# Designing a Minibinder Against a Bacterial Cytochrome c

## The target and its site

Our target is a bacterial cytochrome c from the mono- and diheme group, a family of heme proteins best known for carrying electrons. The sequence may be one domain of a longer protein.

Target sequence: MSRRCLIVLAGVLATSASTAQVPSPLDPATVEAGRAIYGENCVACHGERGQGAENWRQPDENGNLPPPPHDASGHAWRHPDAVLYHMVLDGWRDPFNKMEDLTMPPFEGVLEPREIRAVLIYVKTLWTPEQRAAQAEESRDRPFPDEAHTPVGHGRP

The binder is a minibinder of 79 residues, built from four helices and a short C-terminal tail.

Starting design: MSEEELEKLSDEELDRLAEFVEENKEELKEAWIKMGKNPKEAEKVEKEIKEKFKEIGVPFSEELLMAIFSFLGLDPHGF

Here is the predicted structure of the unmutated complex.
Amino acid sequence: MSRRCLIVLAGVLATSASTAQVPSPLDPATVEAGRAIYGENCVACHGERGQGAENWRQPDENGNLPPPPHDASGHAWRHPDAVLYHMVLDGWRDPFNKMEDLTMPPFEGVLEPREIRAVLIYVKTLWTPEQRAAQAEESRDRPFPDEAHTPVGHGRP
Amino acid sequence: MSEEELEKLSDEELDRLAEFVEENKEELKEAWIKMGKNPKEAEKVEKEIKEKFKEIGVPFSEELLMAIFSFLGLDPHGF
């Protein structure tokens, strides 16, 4: 990318300067529940450590992108909580791939809302502190949906 | 990222594009989400964005839209 293009577009990003905030600690019980869910539902594609497929940057012969990393080497930390939640719930496809297959399957009906939140809380443990802080800032206006939280005293349906 | 489409724009076109992105940052994020979930919605959303590019006098291409999403941190892999 030319420096001219970078400077103009970087100016757009810089206009949203925010004071860095220390993100709230992750609840250990939720992390452990999420770790178990990740092991049962995610590792087959994304790896034991969330490292993604070996050649994840290279589309296959149909233009489908392999599973990306969930750890610090990937892009998951760039998305706010609501966006990550709905990618798991509804699935995902490359927006520009003309073959139209979902490459990340939907987990609606497979994972409960609170379980989707738990697994995503676990994924946050794979990020750097700086990535956590940036992602928490982006999540301020796009939090997990209300149904992903467990109300006090009922255990959940 | 393909830089070639961005390098084809005049300084004036880049300025208008930057203003459009700043003014529509949240709408562009919502557009990206829709495009990743549903192929019919992706086609509809892309047509709407193409009309917006016409209104601001910037030539549209999918490569340019990909570059915009990339600068917003919105990559095609999702999750």

Every structure and every verdict on binding in these notes is a structure prediction model's reasonable guess; nothing here is measured.

The site has three parts. The first is the target's greasy N-terminal stretch, around Cys5, Val8 and Leu9. The second is a loop running from Trp92 to Glu100, which mixes aromatic Trp92 and Phe96 with charged Arg93, Asp94, Lys98 and Glu100. The third is a pocket lined by His70, Leu84, Met87, Val88 and Met104, with proline-rich loop 65–69 nearby.

In the starting model, binder helix 1 and the start of helix 2 meet the N-terminal stretch. The rest of helix 2 runs past Trp92 and Arg93, helix 4 covers Phe96, and the tail, residues 75–79, reaches the pocket. Each mutant below is compared with the working design, the best so far.

## Mutant 1

The substitutions are Met1→Leu, Trp32→Leu and Asp75→Asn. Mutant against working design: predicted much worse, so the working design stays.

Binder Met1 touches nothing steadily. Trp32, on helix 2, packs against the target's His79, Met87 and Trp92, while tail residue Asp75 hydrogen-bonds to His75 and His79. The mutant has no reliable modelled pose, so its new contacts cannot be read. Leucine's lack of an aromatic ring may matter, but the substitutions are not separated.

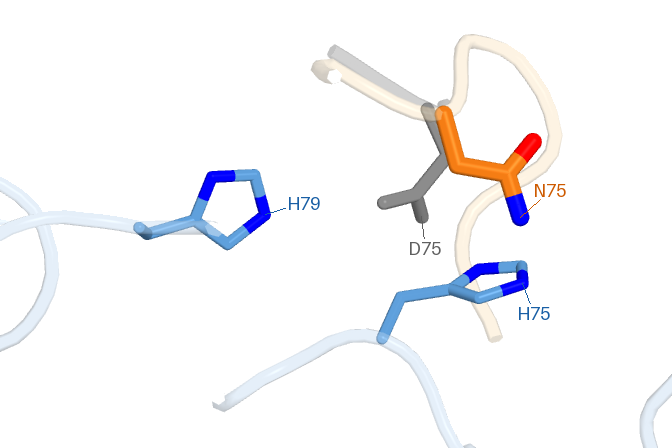
Close-up of Asp75→Asn, the mutant laid onto the earlier design's pose, with the old side chain gray, the new one orange and the target's His75 and His79 blue. The close-ups each come from a single predicted structure, whose polar contacts are dashed; a bond that most other predictions lack is treated as absent in the text.

## Mutant 2

Trp32→Tyr, Pro76→Arg and Phe79→Ile, applied together to this binder, yield a predicted tighter binder of the target. All three carry forward.

Tyr32 keeps Trp32's contacts and adds the target's Pro95. In the tail, residue 76 keeps its backbone hydrogen bond to Trp92; the new arginine trades Leu65 for Phe96 and a salt bridge with Asp94. Ile79 fills less of the pocket than Phe79, keeping His70, Leu84, Met87 and Met104. Arginine's positive charge plausibly suits Asp94, though the three share the credit.

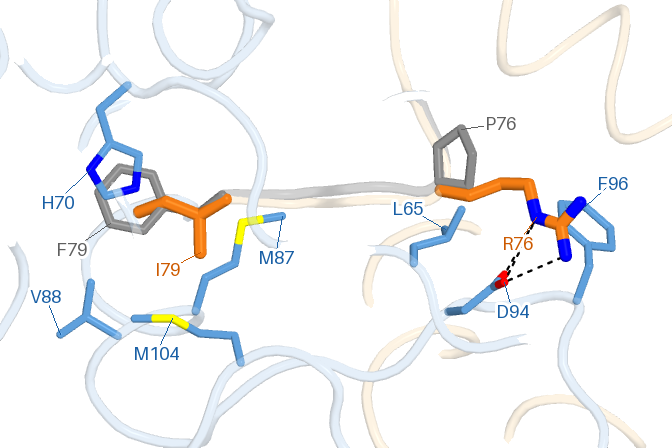
Close-up of Phe79→Ile and Pro76→Arg, with target residues Leu65, His70, Met87, Val88, Asp94, Phe96 and Met104.

## Mutant 3

Under Glu62→Val, His77→Leu and Ile79→Leu, predicted affinity for the target goes down sharply. None is kept.

In the working design, Glu62 on helix 4 packs on the target's Phe96 and forms a salt bridge with Lys98. His77 hydrogen-bonds to the backbone of Trp56, and Ile79 sits in the pocket. The model settles on no trustworthy pose for the mutant. One likely factor is that valine and leucine cannot replace the polar bonds of Glu62 and His77.

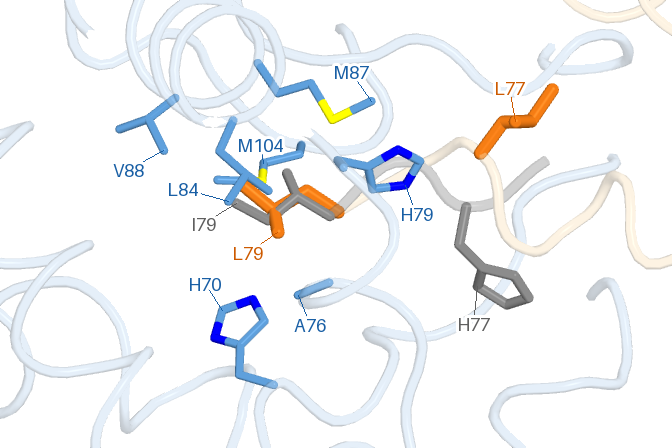
Close-up of Ile79→Leu and His77→Leu, with target residues His70, Ala76, His79, Leu84, Met87, Val88 and Met104.

## Mutant 4

The substitutions are Asp15→Glu, Pro39→Leu and His77→Asn. Predicted binding to the target is preserved, about level with the working design, which stays unchanged.

Residue 15 has little to do with the target in either version. On helix 3, Leu39 gives up Arg93, gains Lys98, keeps Glu100 and adds a backbone hydrogen bond to it. Asn77 hydrogen-bonds to His75 and to the backbones of Trp56 and Pro66, but no longer packs on Trp56. Elsewhere, Ile79 loses Leu84. These gains and losses may roughly cancel.

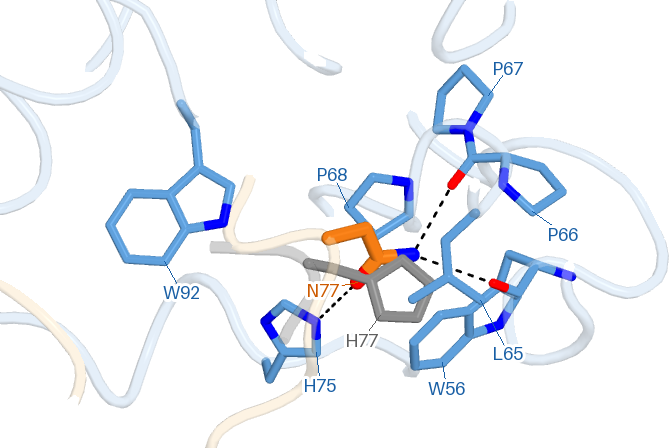
Close-up of His77→Asn, with target residues Trp56, Leu65, Pro66, Pro67, Pro68, His75 and Trp92.

## Mutant 5

The combination Tyr32→Leu, Lys37→Tyr and Arg76→Ile is predicted to be strongly unfavorable for binding. The working design stands.

Before the change, Tyr32 packs on the target's His79, Met87, Trp92 and Pro95; Lys37, also on helix 2, forms a salt bridge with Asp90; and Arg76 pairs with Asp94. The mutant's pose is too uncertain to interpret. The loss of two positive charges facing target acids is a plausible contributor, alongside the lost aromatic ring.

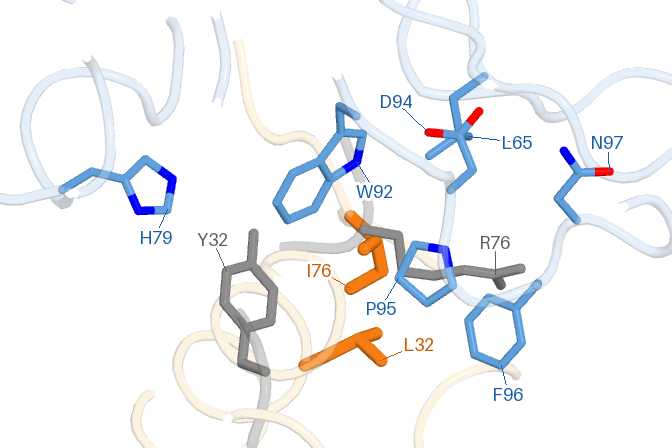
Close-up of Arg76→Ile and Tyr32→Leu, with target residues Leu65, His79, Trp92, Asp94, Pro95, Phe96 and Asn97.

## Mutant 6

The substitutions are Leu6→Phe, Glu7→Tyr and Leu14→Gln. Mutant against working design: predicted equivalent, so nothing is carried forward.

All three sit near the target's N-terminal stretch. Phe6 moves from Cys5 to the target's Leu6, Tyr7 exchanges Ser2 for Ile7, and Gln14 leaves Cys5 for a faint contact with Arg3. Binder Asp11 loses its salt bridge with Arg4, while Phe71 swaps Leu13 for Leu6. The new aromatic contacts with greasy residues may offset the polar losses.

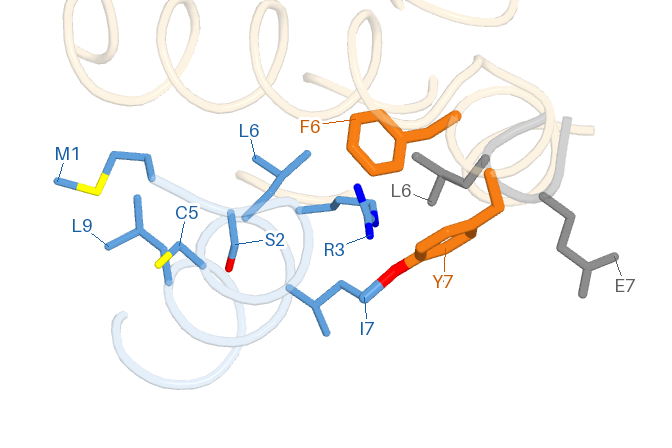
Close-up of Leu6→Phe and Glu7→Tyr, with target residues Met1, Ser2, Arg3, Cys5, Leu6, Ile7 and Leu9.

## Mutant 7

Glu26→Asp, Lys37→Phe and Glu62→Val, applied to this binder, yield a much looser predicted binder of the target. All three are dropped.

Asp26 loses Glu26's salt bridge with the target's Arg142. Phe37 packs on His86, Met87, Asp90 and Trp92, yet cannot keep the salt bridge with Asp90. Val62 still packs on Phe96 but gives up its charge pairing with Lys98. Tyr32 also slips off Met87. The lost charge pairs probably outweigh the packing that Phe37 gains.

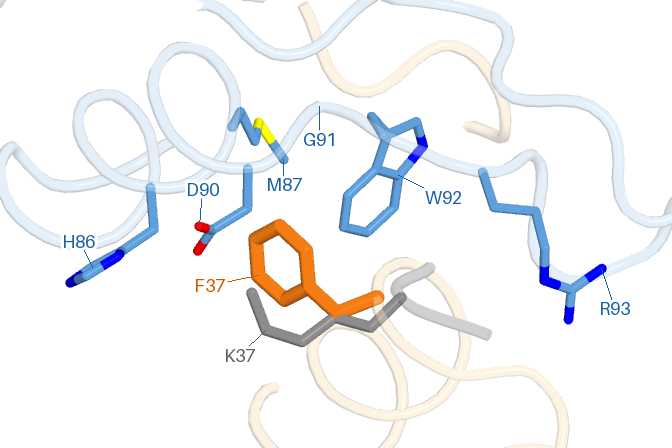
Close-up of Lys37→Phe, with target residues His86, Met87, Asp90, Gly91, Trp92 and Arg93.

## Mutant 8

Under Ile49→Lys, His77→Asn and Gly78→Val, predicted affinity for the target goes up. All three join the working design.

Lys49, on helix 3, touches nothing, as Ile49 did. Asn77 hydrogen-bonds to the backbones of Trp56 and Pro66 and, unlike in mutant 4, still packs on Trp56. Val78 loses a backbone hydrogen bond to His79 but packs on His79 and Met87. There are costs: Lys29 loses its salt bridge with Glu138, and Arg76 its backbone bond to Trp92. Valine's added greasy surface may help, but no substitution is isolated.

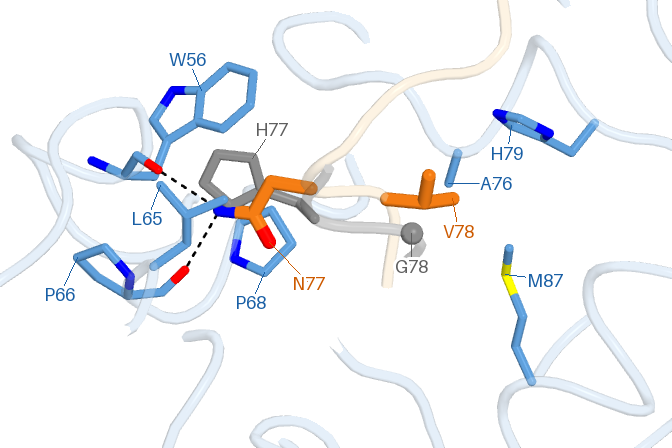
Close-up of His77→Asn and Gly78→Val, with target residues Trp56, Leu65, Pro66, Pro68, Ala76, His79 and Met87.

## Mutant 9

The substitutions are Leu6→Tyr, Ala42→Tyr and Met66→Ser. Predicted binding to the target is badly impaired, and the working design is unchanged.

Residue 6 lacks a steady contact before and after. Tyr42, on helix 3, now packs on Phe96, and Ser66 on helix 4 still touches that ring. Elsewhere, Tyr32 leaves His79, Phe71 leaves Leu13 and Asp75 loses its hydrogen bond to His75. Serine offers less greasy surface than methionine, but the contacts do not fully explain so large a drop.

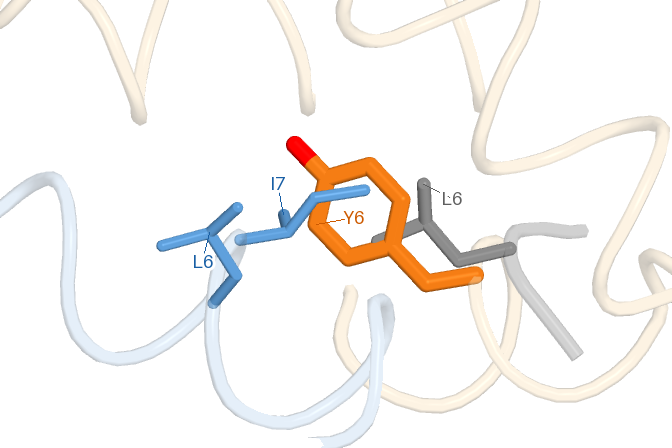
Close-up of Leu6→Tyr, with target residues Leu6 and Ile7.

## Mutant 10

The combination Leu6→Met, Leu65→Gly and Arg76→Gln is predicted to be strongly unfavorable for binding. None is retained.

Leu65, on helix 4, packs on the target's Phe96. Arg76 packs on Asp94, Pro95 and Phe96 and forms a salt bridge with Asp94. No dependable pose emerges for the mutant. Glycine has no side chain to cover Phe96 and glutamine has no charge to offer Asp94, so either could contribute.

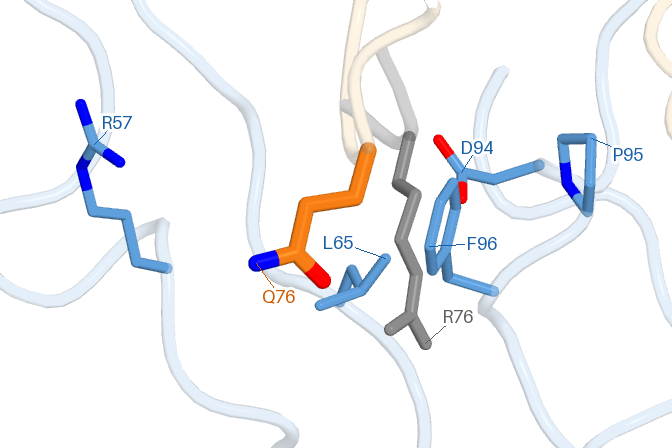
Close-up of Arg76→Gln, with target residues Arg57, Leu65, Asp94, Pro95 and Phe96.

## Mutant 11

The substitutions are Leu6→Val, Lys37→Phe and Arg76→Ala. Mutant against working design: predicted far worse, and the working design holds.

Lys37 packs on the target's Asp90 and forms a salt bridge with it; Arg76 does the same with Asp94. The mutant's modelled pose is not firm enough to show what replaces them. Two positive charges opposite two acids disappear together, which is a reasonable, though unseparated, explanation.

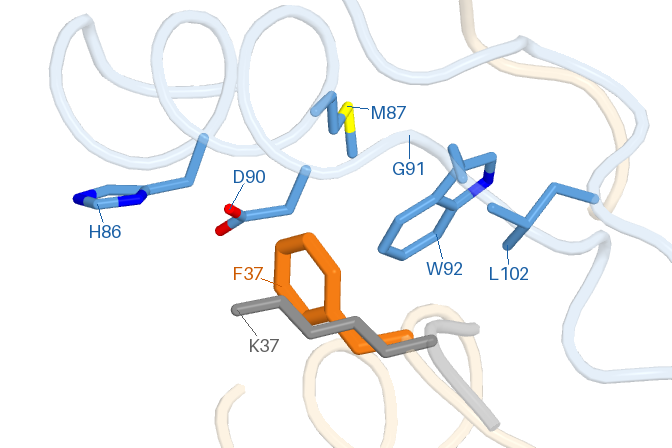
Close-up of Lys37→Phe, with target residues His86, Met87, Asp90, Gly91, Trp92 and Leu102.

## Mutant 12

Pro39→Leu, Glu51→Lys and Ser70→Asp, applied to this binder, yield a predicted tighter binder of the target. All three carry forward.

Leu39 keeps Pro39's packing on the target's Arg93 and Glu100 and adds Lys98. Residues 51 and 70 make no steady target contact in either version. Leucine's larger, flexible side chain may cover more of this loop. Still, the same substitution comes out level in mutant 4's company, so the credit remains shared.

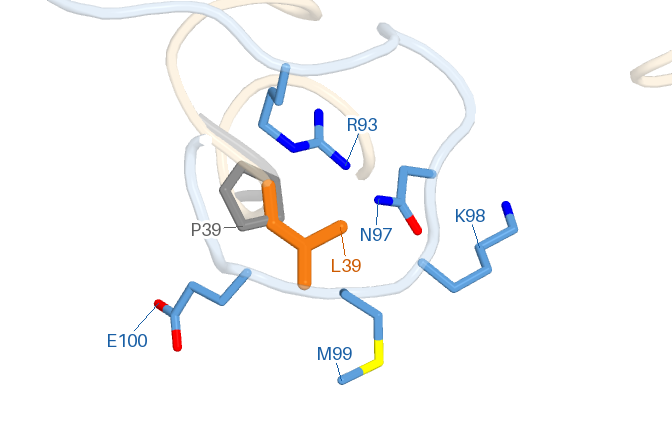
Close-up of Pro39→Leu, with target residues Arg93, Asn97, Lys98, Met99 and Glu100.

## Mutant 13

Under Gly36→Pro, Leu39→Asn and Glu43→Lys, predicted affinity for the target falls steeply. The working design stays.

Gly36, at the end of helix 2, shares a backbone-to-backbone hydrogen bond with the target's Arg93. Leu39 packs nearby, while Glu43 is not in steady contact. The mutant gives no pose worth reading. Proline's rigid ring may disturb the backbone at position 36, but polar asparagine at 39 could also hurt.

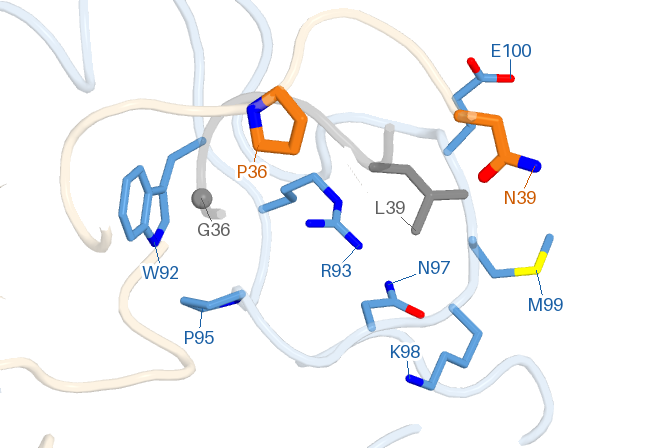
Close-up of Leu39→Asn and Gly36→Pro, the mutant laid onto the earlier design's pose, with target residues Trp92, Arg93, Pro95, Asn97, Lys98, Met99 and Glu100.

## Mutant 14

The substitutions are Asp11→Leu, Leu39→Gln and Val78→Leu. Predicted binding to the target is severely impaired, and none is adopted.

Leu11 loses Asp11's slight contact with Ser2 and Arg4. Gln39 hydrogen-bonds to Arg93 and stays on Glu100 but leaves Lys98. Leu78 even gains His75. Farther off, Tyr32 leaves His79, and Asp75 loses its hydrogen bond there. Losing an acid near Arg4 may contribute, yet the local changes look too small to account for the result.

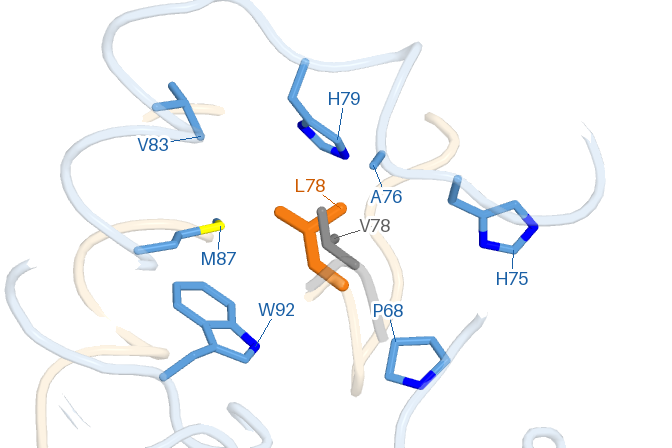
Close-up of Val78→Leu, with target residues Pro68, His75, Ala76, His79, Val83, Met87 and Trp92.

## Mutant 15

The combination Ile33→Tyr, Leu74→Gln and Ile79→Met is predicted to be highly unfavorable for binding. The working design remains.

Tyr33, on helix 2, keeps the target's Val83 and adds Met87 and Trp92, while Gln74 gains a hydrogen bond to His79. Met79 loses Val88 and Trp92 in the pocket. Elsewhere, Glu62 leaves Phe96, Arg76 leaves Pro95 and Asp75 loses His79. Tyrosine's extra bulk may push neighbors aside, though the contacts do not settle it.

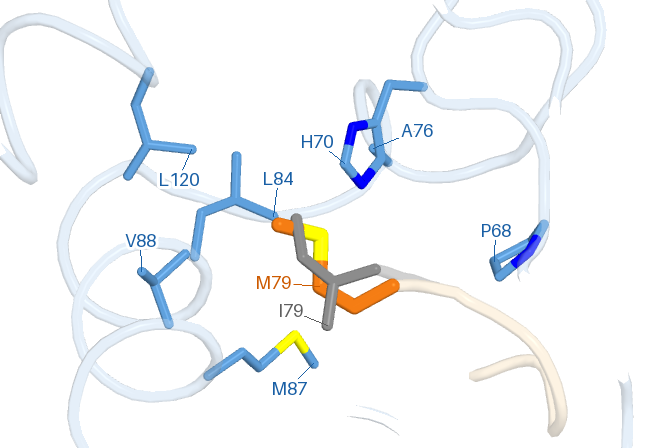
Close-up of Ile79→Met, with target residues Pro68, His70, Ala76, Leu84, Met87, Val88 and Leu120.

## Mutant 16

The substitutions are Leu6→Met, Met35→Phe and Glu62→Val. Mutant against working design: predicted much worse, with nothing carried forward.

Met6 loses the target's Cys5 and Leu9. Phe35, on helix 2, keeps its backbone hydrogen bond to Arg93 and its packing on Pro95 but loses Phe96. Val62 loses both Phe96 and Lys98, and Leu65 also leaves Phe96. Valine's missing charge may be part of the problem, as Lys98 is left unpaired.

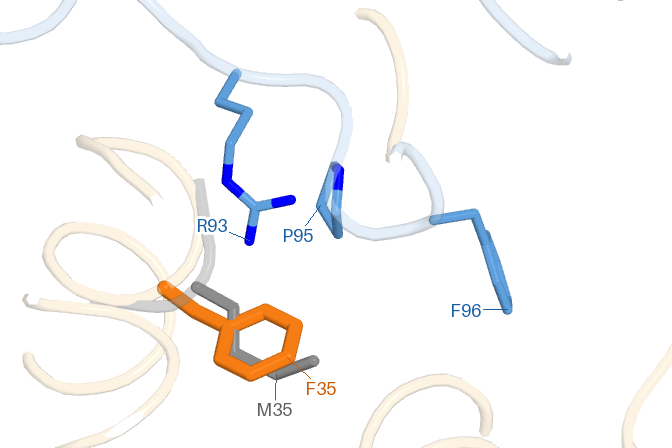
Close-up of Met35→Phe, with target residues Arg93, Pro95 and Phe96.

## Mutant 17

Glu7→Phe, Asp15→Gln and Gly36→Glu, applied to this binder, yield a far looser predicted binder of the target. The working design is kept.

The whole binder shifts in the model. Phe7 loses Glu7's slight contacts with Met1 and Cys5, and residue 15 is uninvolved throughout. Glu36 no longer reaches Arg93, and Tyr32 leaves His79 and Trp92. A plausible reason is size: glutamate brings a side chain to a spot where glycine has none.

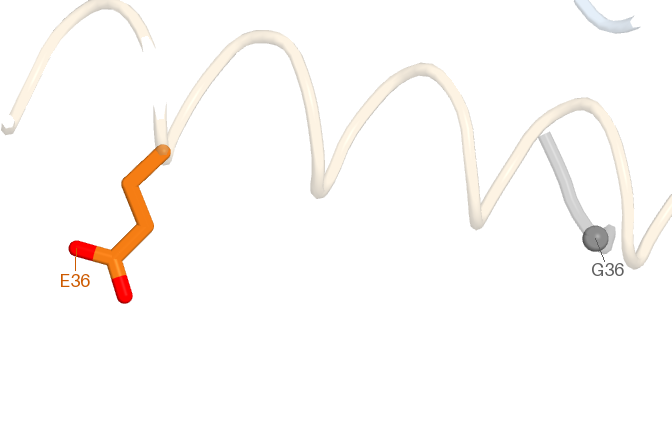
Close-up of Gly36→Glu, the old binder laid onto the new pose, with no target residue close enough to be drawn.

## Mutant 18

Under Asp11→Gln, Gly36→Trp and Phe71→Lys, predicted affinity for the target drops heavily. All three are set aside.

In the working design, Asp11 sits loosely by the target's Ser2 and Arg4, Gly36 bonds to the backbone of Arg93, and Phe71 on helix 4 packs on Leu9 and Ala10. The mutant's pose cannot be trusted. Tryptophan's bulk at 36 and lysine's charge against a greasy patch are both likely suspects.

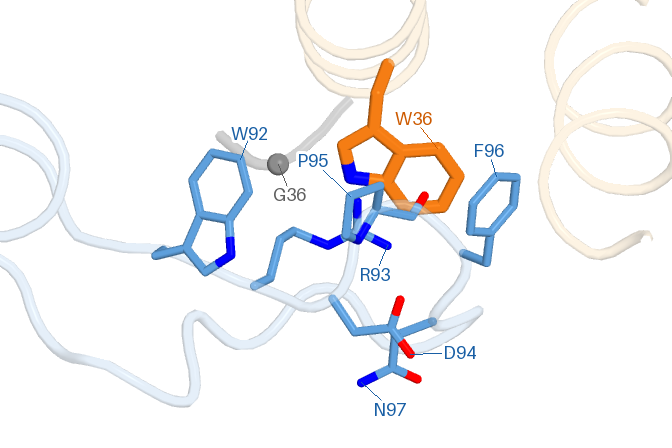
Close-up of Gly36→Trp, the mutant laid onto the earlier design's pose, with target residues Trp92, Arg93, Asp94, Pro95, Phe96 and Asn97.

## Mutant 19

The substitutions are Met35→Trp, Phe71→Trp and Arg76→Lys. Predicted binding to the target is greatly impaired, and the working design is unchanged.

The binder again shifts. Trp35 gains a hydrogen bond to the backbone of Pro95 but loses Phe96, and Trp71 touches nothing. Lys76 keeps only Phe96, losing Pro95, the salt bridge with Asp94 and the backbone bond to Trp92. Lysine is still positive, so charge alone does not explain the result; the larger tryptophans may contribute to the shift.

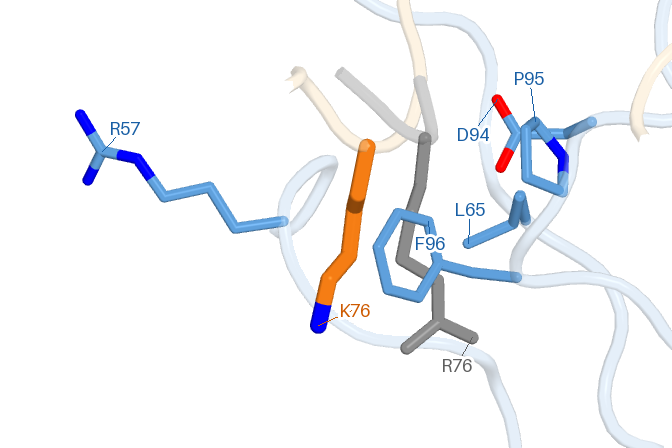
Close-up of Arg76→Lys, with target residues Arg57, Leu65, Asp94, Pro95 and Phe96.

## The best design and what this target wants

The best design overall is the one reached at mutant 12, predicted to be far better than the start.

Final design: MSEEELEKLSDEELDRLAEFVEENKEELKEAYIKMGKNLKEAEKVEKEKKKKFKEIGVPFSEELLMAIFDFLGLDRNVI

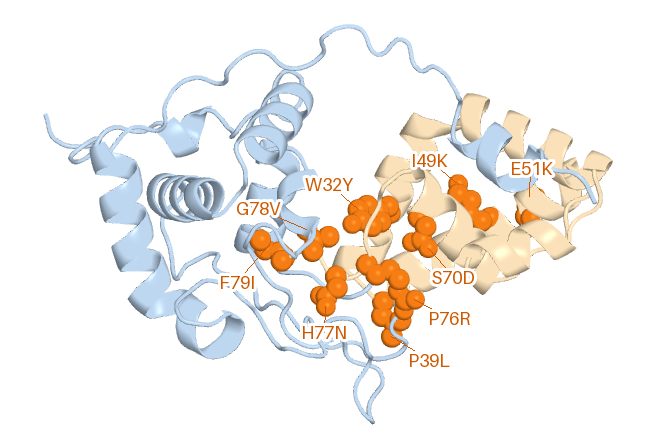
The whole final complex, target pale blue and binder pale orange, with the side chains that differ from the start as orange spheres.

The predictions favor a greasy helical face with charges placed at its rim. Around the target's Phe96, they favor keeping Met35, Leu65 and Met66; the tested replacements all sit in much worse mutants. Phe69 packs there too but is never varied. Glu62 adds a charge partner for Lys98, and every mutant with valine there falls sharply.

Position 32 wants an aromatic side chain for Trp92 and His79: tyrosine is in the best design, and leucine fares badly twice. Position 36 appears to want glycine beside Arg93, since proline, glutamate and tryptophan all accompany large losses. Leucine suits position 39, although its benefit depends on its company. Lys37 is worth keeping near Asp90, as aromatic replacements do poorly, but that contact is not prominent in the final model.

In the tail, the predictions favor Asp75 near the histidines, Arg76 against Asp94, Asn77 along the loop at Trp56 and Pro66, Val78 on Met87, and Ile79 in the pocket. At 76, isoleucine, glutamine, alanine and even lysine all appear in much worse mutants.

The N-terminal stretch wants greasy contacts, notably from Phe71, but seems more forgiving at positions 6, 7 and 14. Avoid bulk at Gly36, uncharged replacements for Glu62 or Arg76, and trading established contacts for one new one. Since substitutions always arrive in threes, each lesson is a strong hint at best, to be tested one change at a time.